The target is crotonobetaine/carnitine-CoA ligase from Enterobacteriaceae, possibly just one domain of it. Its site spans helices, strands and loops, mixing charged and hydrophobic side chains.

Target sequence: MAGCIPAIPDTATKKAFFIFVDRRCNMIKRGGENVSCVELENIIATHPKIQDIVVVGIKDSIRDEAIKAFVVLNEGETLSEEEFFRFCEQNMAKFKVPSYLEIRKDLPRNCSGKIIRKNLK

The binder is a nanobody, starting from this sequence: QVKLEESGGGLVQAGGSLRLSCAASGSISSISYLGWFRQAPGKEREFVADIISDSSITYYADSVKGRFTIYRDNYKNTVYLQMNSLKPEDTAVYYCNAERVRGNINYWGQGTQVTVSS

Modelled complex:
């Protein structure tokens, strides 16, 4: 029998679930600034087509880290890169906008429901 | 699509000042960072200063803090580096850099030589 216990009750909202997920990456260092992963995830999660979102830093030879967003869409939805980046530009400062988008079917999670960030690149 | 042209380099005595200019042209509305890097002979290129294009937030390498000031003239699409209290260690080729955040695309100027004599 699988040993996983659900981490979140069925009445939890998408935003409450993100708040409870233990994350190792809190900040992305970029051009001398620190960008909050949670801040960006909270903003992006407000998009009506987006079910789940994780923001990570990836190595950048010029300014320490670049920002990459991993997105799961609500069932039946489609989202172009142009629509995603326009949404970000309208809702955050230009320097906080992700450099890259990857749309996935799901996000890697452990038994307690926490995101496994090292499996995201 | 973005072109950067540096000017203002030259020979200066230690303790002196120079102002570098970087004129930006092309698709500049999409640029998120403008900055200066430098490379001395036999060394790797190093960060000097950044300015965030839409908020005037600046950041400096520790080695130049208090001596160098980066600032921008939005009407001319030009970024400046005011360099005061120059030291021989500041001798390098100075490069202007611009970054478009979407796609993490970086543009570089040709460089301008700064030489500080004792």
């Amino acid at each position: 029998m699988a040993g996983c216990i659900p981490a979140i009750p069925d009445t939890a909202t998408k935003k409450a679930f993100f708040i409870f997920v233990d994350r190792r990456c809190n900040m992305i260092k970029r051009g001398g600034e620190n960008v909050s992963c949670v801040e960006l995830e909270n903003i992006i999660a407000t998009h009506p087509k987006i079910q789940d979102i994780v923001v990570v830093g990836i190595k950048d030879s010029i300014r320490d880290e670049a920002i990459k967003a991993f997105v799961v869409l609500n069932e039946g939805e489609t989202l172009s890169e142009e629509e995603f980046f326009r949404f970000c530009e309208q809702n955050m400062a230009k320097f906080k906008v992700p450099s890259y988008l990857e749309i996935r079917k799901d996000l890697p999670r452990n038994c307690s429901g926490k995101i496994i960030r090292k499996n995201l690149k | 699509q973005v072109k950067l042209e540096e000017s203002g380099g030259g020979l200066v005595q230690a303790g002196g000042s120079l102002r570098l200019s970087c004129a930006a042209s092309g698709s500049i509305s999409s640029i998120s960072y403008l900055g200066w890097f430098r490379q001395a002979p036999g060394k790797e290129r190093e960060f000097v200063a950044d300015i965030i294009s839409d908020s005037s937030i600046t950041y400096y390498a520790d080695s130049v803090k208090g001596r160098f000031t980066i600032y921008r003239d939005n009407y001319k699409n030009t970024v400046y580096l005011q360099m005061n209290s120059l030291k021989p260690e500041d001798t390098a080729v100075y490069y202007c850099n611009a970054e478009r955040v979407r796609g993490n695309i970086n543009y570089w100027g040709q460089g301008t030589q700064v030489t500080v004599s004792s």

Numbering runs sequentially along each chain rather than by an antibody scheme. Nothing here is measured: the structures are computed, and every outcome is inferred from them. Each step makes replacements in the template, the best design so far, and is compared with it.

Step 1. What follows from Y33D in CDR1 together with D54Q in CDR2?

Prediction: Predicted affinity falls sharply, and the template stays. Binder Y33 rests against target R30, R63 and F95 and hydrogen-bonds to the R30 backbone, while binder D54 bonds to the backbone of target K94. The variant has no reliable pose. Losing the ring is a plausible cause, but the two replacements cannot be separated.

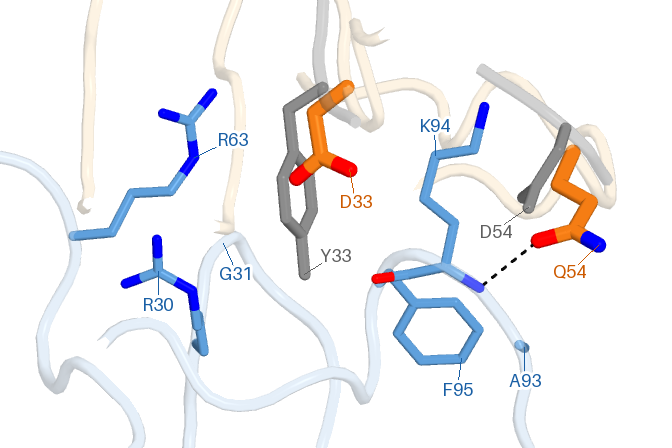
Y33D and D54Q near target R30, R63, K94 and F95, with old side chains gray, new ones orange and target residues blue. Each close-up shows one of several predicted models, with close polar atoms joined by dashes; only those that persist from model to model count as bonds in the text.

Step 2. How does Y59E in CDR2 fare?

Prediction: It comes out behind in the prediction and is dropped. Like the tyrosine, the glutamate lies against target G32, but binder Y33 loses its packing on target R30. The new negative charge may sit poorly near target E33.

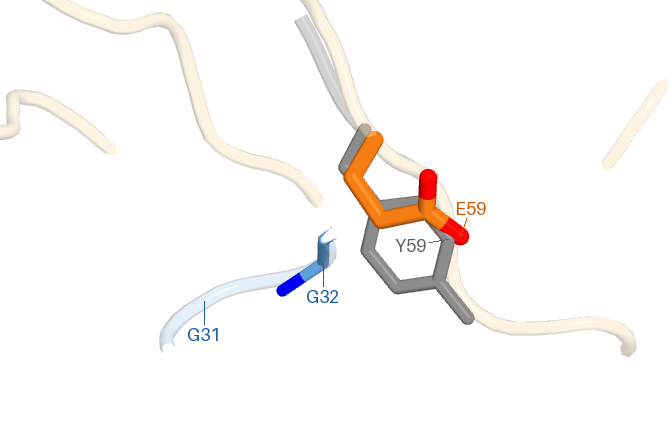
Y59E beside target G31 and G32.

Step 3. What about S56D in CDR2 with G103Y in CDR3?

Prediction: Predicted affinity is about level, so neither is kept. Binder position 56 makes no lasting contact in either form. Y103 retains the glycine's backbone bond to target S99 and adds hydrogen bonds to target E81 and Y100, yet the pair brings no net gain.

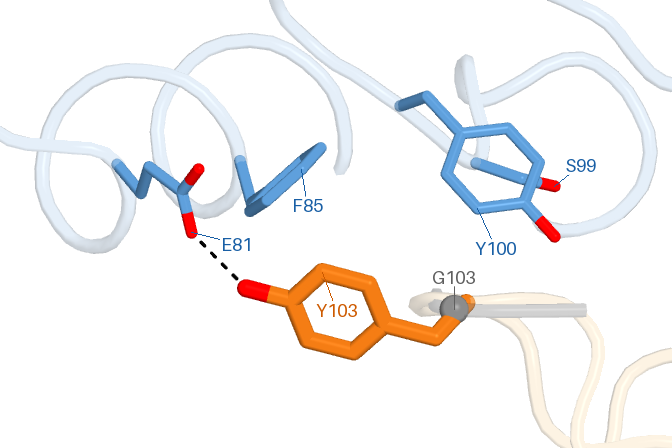
G103Y with target E81, F85, S99 and Y100.

Step 4. What do I57K in CDR2 and V101S in CDR3 do?

Prediction: Predicted affinity rises, and both enter the template. Binder I57 only grazes target E33, whereas K57 forms a salt bridge with it, and binder Y59 now bonds to E33 too. S101 keeps the valine's contacts with target V97 and S99 and adds a hydrogen bond to the K94 backbone. Either replacement could explain the gain.

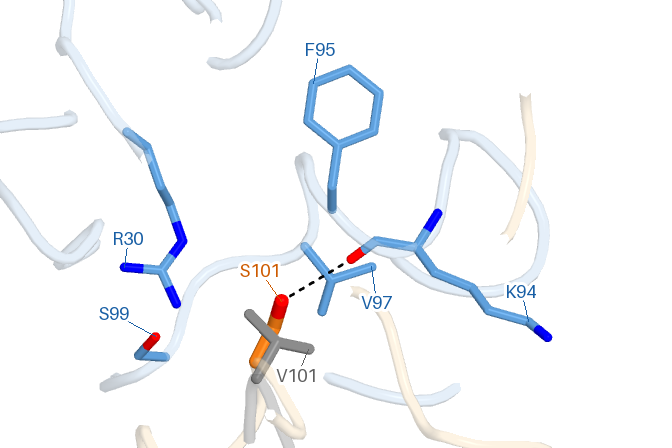
V101S among target R30, K94, F95, V97 and S99.

Step 5. What happens with I52L in CDR2 plus R102Y and N106A in CDR3?

Prediction: The variant comes out far behind in the prediction and is discarded. No dependable pose emerges. In the template, binder I52 touches target E33 and F95, R102 pairs with target E82, and N106 bonds to target R63. Tyrosine cannot make that salt bridge, nor alanine that hydrogen bond, which may be the cost.

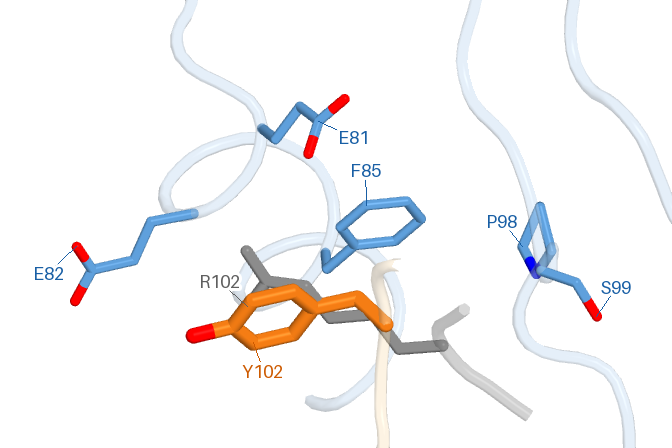
R102Y near target E81, E82 and F85.

Step 6. And I52L alone?

Prediction: Predicted affinity holds steady, and the template is unchanged. Leucine covers target E33 and F95 as isoleucine does, so this replacement alone does not account for step 5.

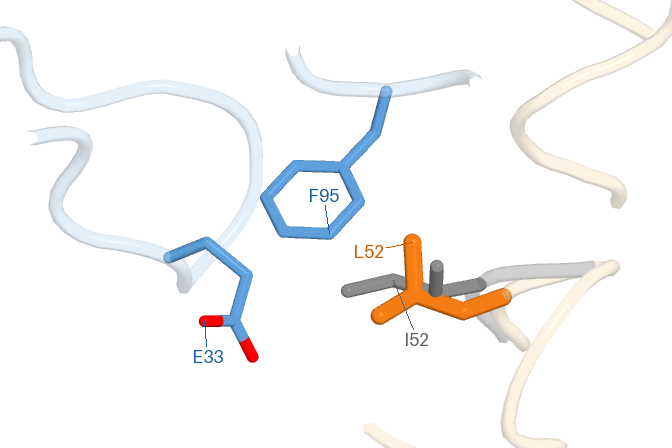
I52L against target E33 and F95.

Step 7. How does N106D in CDR3 compare?

Prediction: Predicted affinity is lower, so asparagine stays. The hydrogen bond to target R63 becomes a salt bridge, and contact with target I62 persists. These contacts do not explain the loss, though binder D50 already pairs with R63 and another acid may be unwelcome.

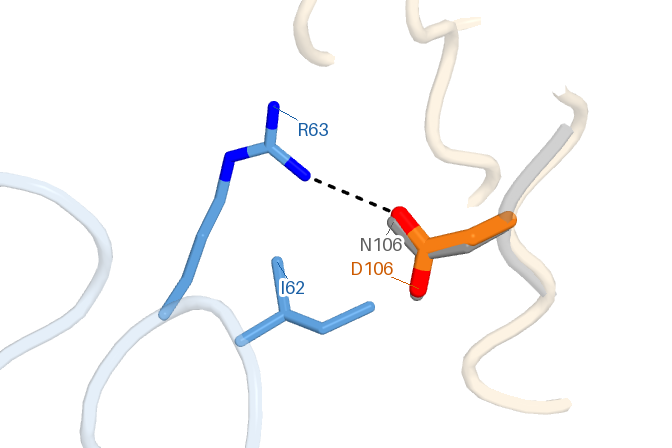
N106D beside target I62 and R63.

Step 8. What is the effect of E99W in CDR3?

Prediction: The two designs are roughly tied in the prediction, and the template stands. Binder E99 forms a salt bridge with target R30, while tryptophan instead lies against R30, R63 and F95. The added packing may offset the lost charge pair.

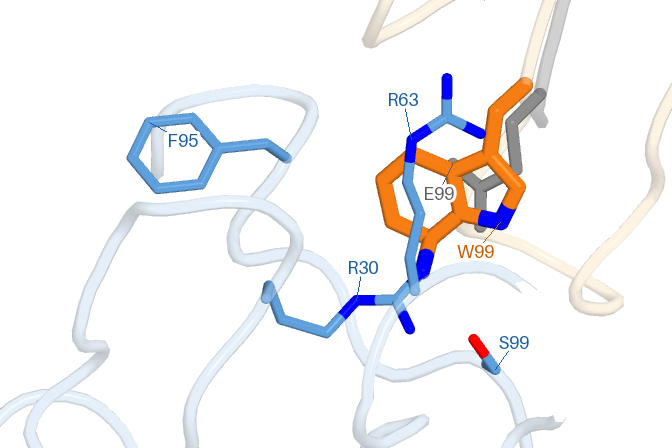
E99W with target R30, R63 and F95.

Step 9. What comes of S32T and Y33F, both in CDR1?

Prediction: Predicted affinity hardly moves, and neither is adopted. Threonine touches target K94 and F95 as serine does. Phenylalanine gives up the bond to the target R30 backbone but preserves the ring's packing, suggesting that the ring matters more than the hydroxyl.

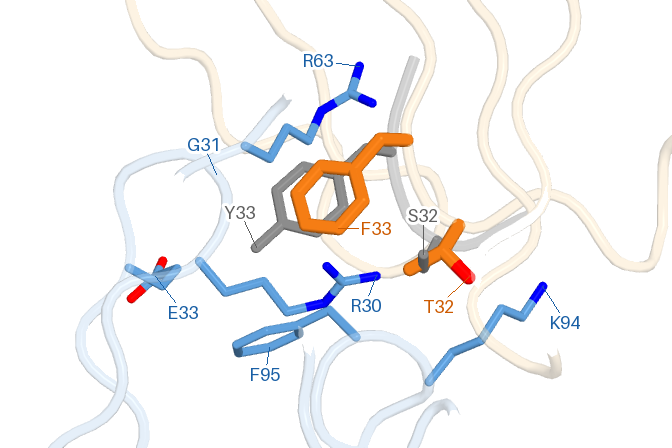
Y33F and S32T near target R30, R63, K94 and F95.

Step 10. How about S29T in CDR1?

Prediction: Predicted affinity is much the same, so serine remains. This binder position bonds to target K94 through its backbone, which threonine does equally.

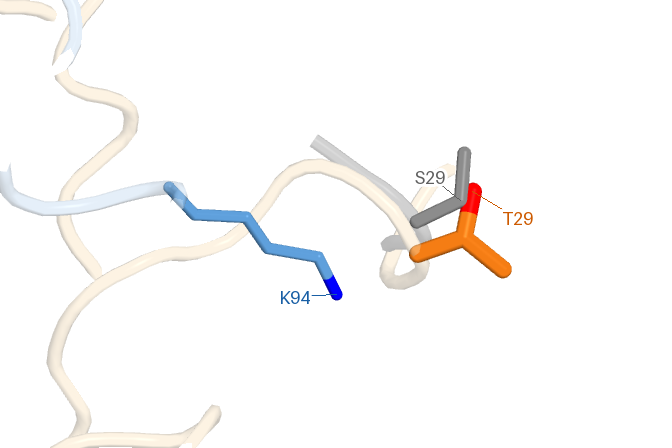
S29T beside target K94.

Step 11. Where do N97Q and R102Y, both in CDR3, leave the design?

Prediction: It comes out behind in the prediction and is set aside. Glutamine keeps the asparagine's bond to target R63, but binder N106 loses hold of target I62 and R63. Y102 still meets target F85, without the arginine's salt bridge to E82. Either disturbance could be responsible.

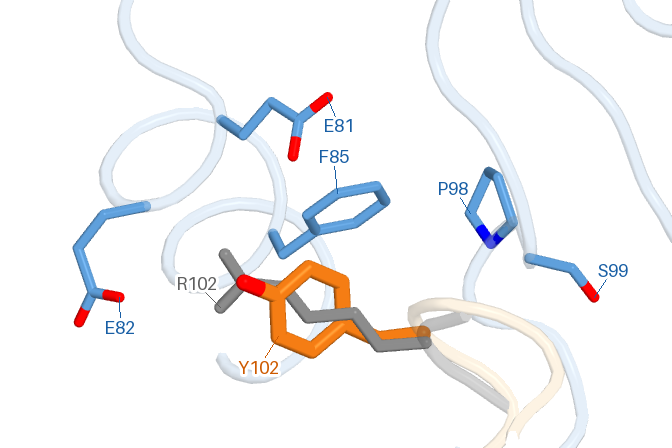
R102Y with target E81, E82 and F85.

Step 12. What follows from S29Y and S32Y in CDR1?

Prediction: Predicted affinity is much lower, and both serines stay. Binder Y32 reaches target E89 and V97 but leaves F95, while Y29 loses the backbone bond to target K94. Binder D54 and S101 also lose their bonds to the K94 backbone. The rings probably crowd this patch.

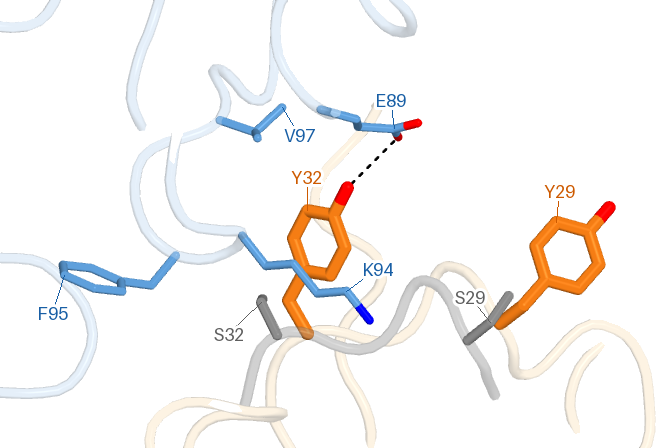
S32Y and S29Y near target E89, K94, F95 and V97.

Step 13. What do Y59H in CDR2 and S101G in CDR3 do?

Prediction: Predicted affinity is essentially unchanged, as is the template. Histidine reproduces the tyrosine's packing on target G32 and E33 and its bond to E33. Glycine keeps the backbone bond to target S99 but loses K94 and V97, hinting that the serine side chain is dispensable.

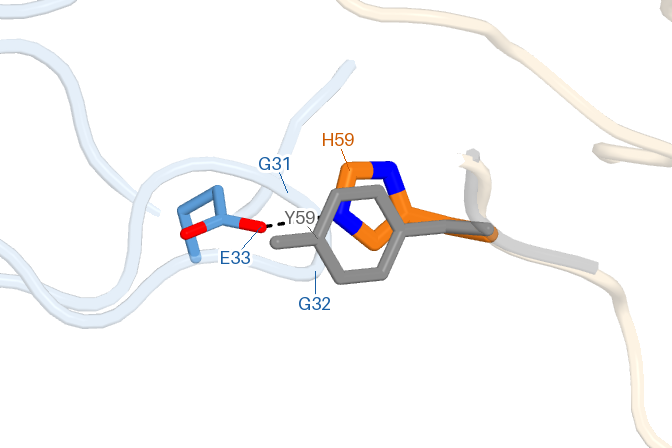
Y59H beside target G31, G32 and E33.

Step 14. How does E99N in CDR3 fare?

Prediction: It comes out ahead in the prediction and becomes the template. The salt bridge to target R30 turns into a neutral hydrogen bond. In the starting design, binder E99 lies near target D60, so shedding the charge may ease repulsion. Tryptophan is also neutral but only ties, so size or polarity probably matters too.

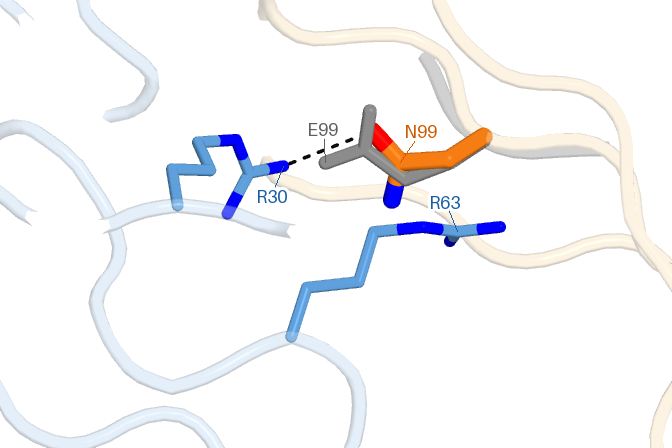
E99N with target R30 and R63.

Step 15. What about Y33D, Y59H and N99D, spread across the three CDRs?

Prediction: Predicted affinity falls steeply, and the template is retained. No trustworthy pose is found. The variant removes the binder ring that covers target R30, R63 and F95 and puts an acid back at binder position 99. Y33D is shared with step 1, making it the leading suspect, though it is never tested alone.

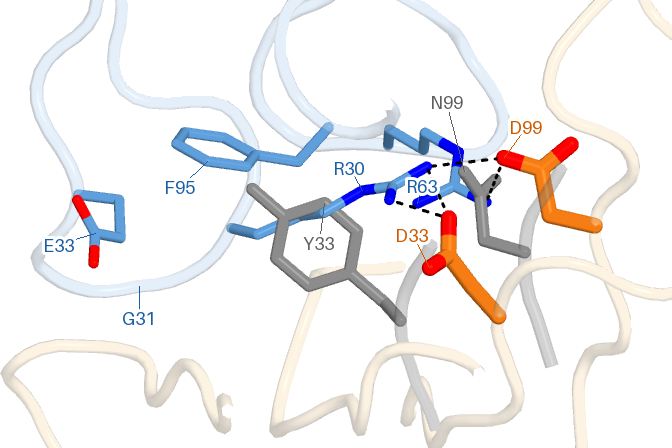
Y33D and N99D near target R30, R63 and F95.

Step 16. What happens with S29W in CDR1 plus N97W and R102H in CDR3?

Prediction: The design is far behind in the prediction and is not kept. Binder W29 preserves the backbone bond to target K94. W97 trades a hydrogen bond to target R63 for packing, and binder Y33 loses contact with R63. H102 touches target F85 but no longer pairs with E82. Bulk and lost polar contacts may both contribute.

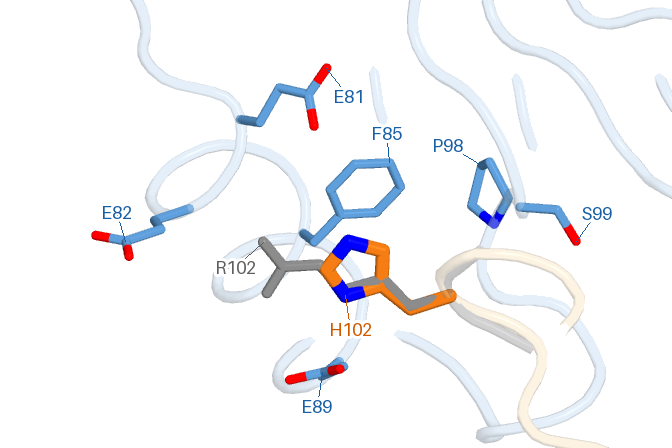
R102H among target E81, E82, F85 and E89.

Step 17. What is the effect of S53G in CDR2?

Prediction: Predicted affinity stays about even, and serine is kept. It only brushes target K94, and glycine makes no regular contact, so little seems to be at stake.

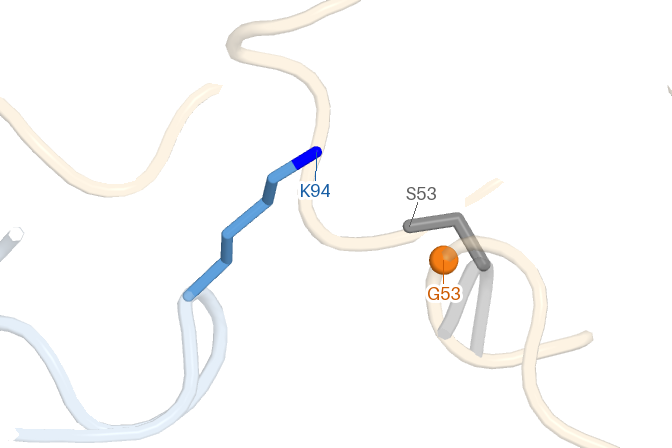
S53G near target K94.

Step 18. What comes of Y33F, I52L and G103Y, one in each CDR?

Prediction: Predicted affinity is higher, and all three join the template. Binder F33 loses the hydroxyl's bond but still covers target R30, R63 and F95, and L52 matches the isoleucine's contacts. Y103 keeps the backbone bond to target S99, bonds to E81 and rests on F85, while binder R102 gains a salt bridge to target E89. Each replacement appeared earlier in a variant that merely tied, so the gain may depend on the combination or the updated template.

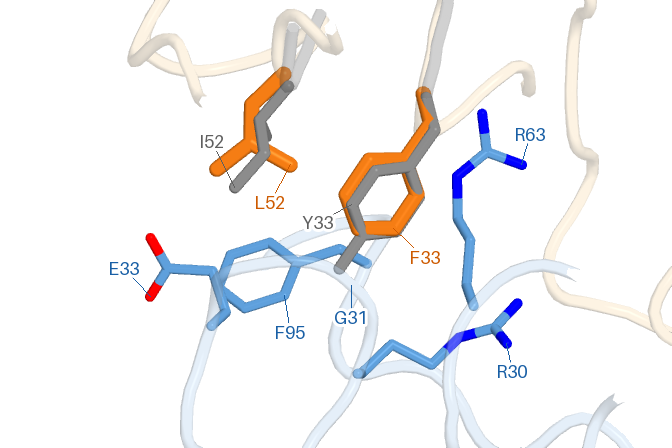
Y33F and I52L with target R30, E33, R63 and F95.

Step 19. How do F33G, L52Y and S101T, one in each CDR, compare?

Prediction: Predicted affinity falls a long way, and the template stands. The variant cannot be placed with confidence. Binder F33 and L52 both contact target F95, so removing one side chain and enlarging the other may spoil that fit. The share due to T101, at a position facing target K94, V97 and S99, is unknown.

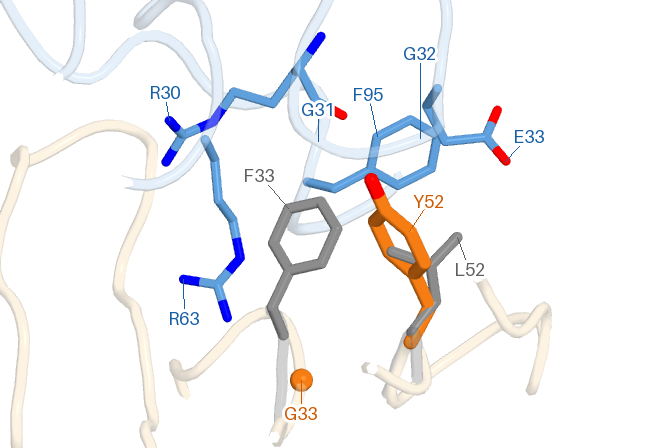
L52Y and F33G, laid onto the earlier design's pose, near target R30, E33, R63 and F95.

The best design is that of step 18, carrying Y33F, I52L, I57K, E99N, V101S and G103Y. Its predicted affinity is far higher than at the start, and its interface is modelled with confidence.

Final sequence: QVKLEESGGGLVQAGGSLRLSCAASGSISSISFLGWFRQAPGKEREFVADILSDSSKTYYADSVKGRFTIYRDNYKNTVYLQMNSLKPEDTAVYYCNANRSRYNINYWGQGTQVTVSS

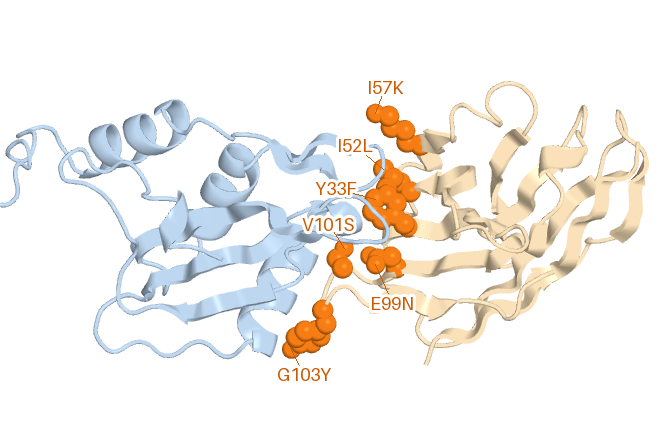
The whole final complex, with the target pale blue, the binder pale orange and side chains that differ from the start as orange spheres.

For this target, the predictions favor an aromatic ring at binder position 33 against target R30, R63 and F95, supported by leucine or isoleucine at 52. Near target E33 they favor lysine at binder 57 and tyrosine or histidine at 59. Around target K94, they favor small residues at binder 29, 32 and 101, with D54 retained. Target R30 and R63 are best met by neutral asparagines at binder 97, 99 and 106 alongside D50, while framework F37 and W108 cover target I62. On the target's acidic helix, the preferred design places R102 against E82 and E89, and Y103 against E81 and F85.

The predictions disfavor acids at binder 59 and 106, and prefer asparagine to glutamate at 99. On the less certain evidence of combined replacements, they also argue against removing the ring at 33, placing large rings at 29 and 32, or giving up R102.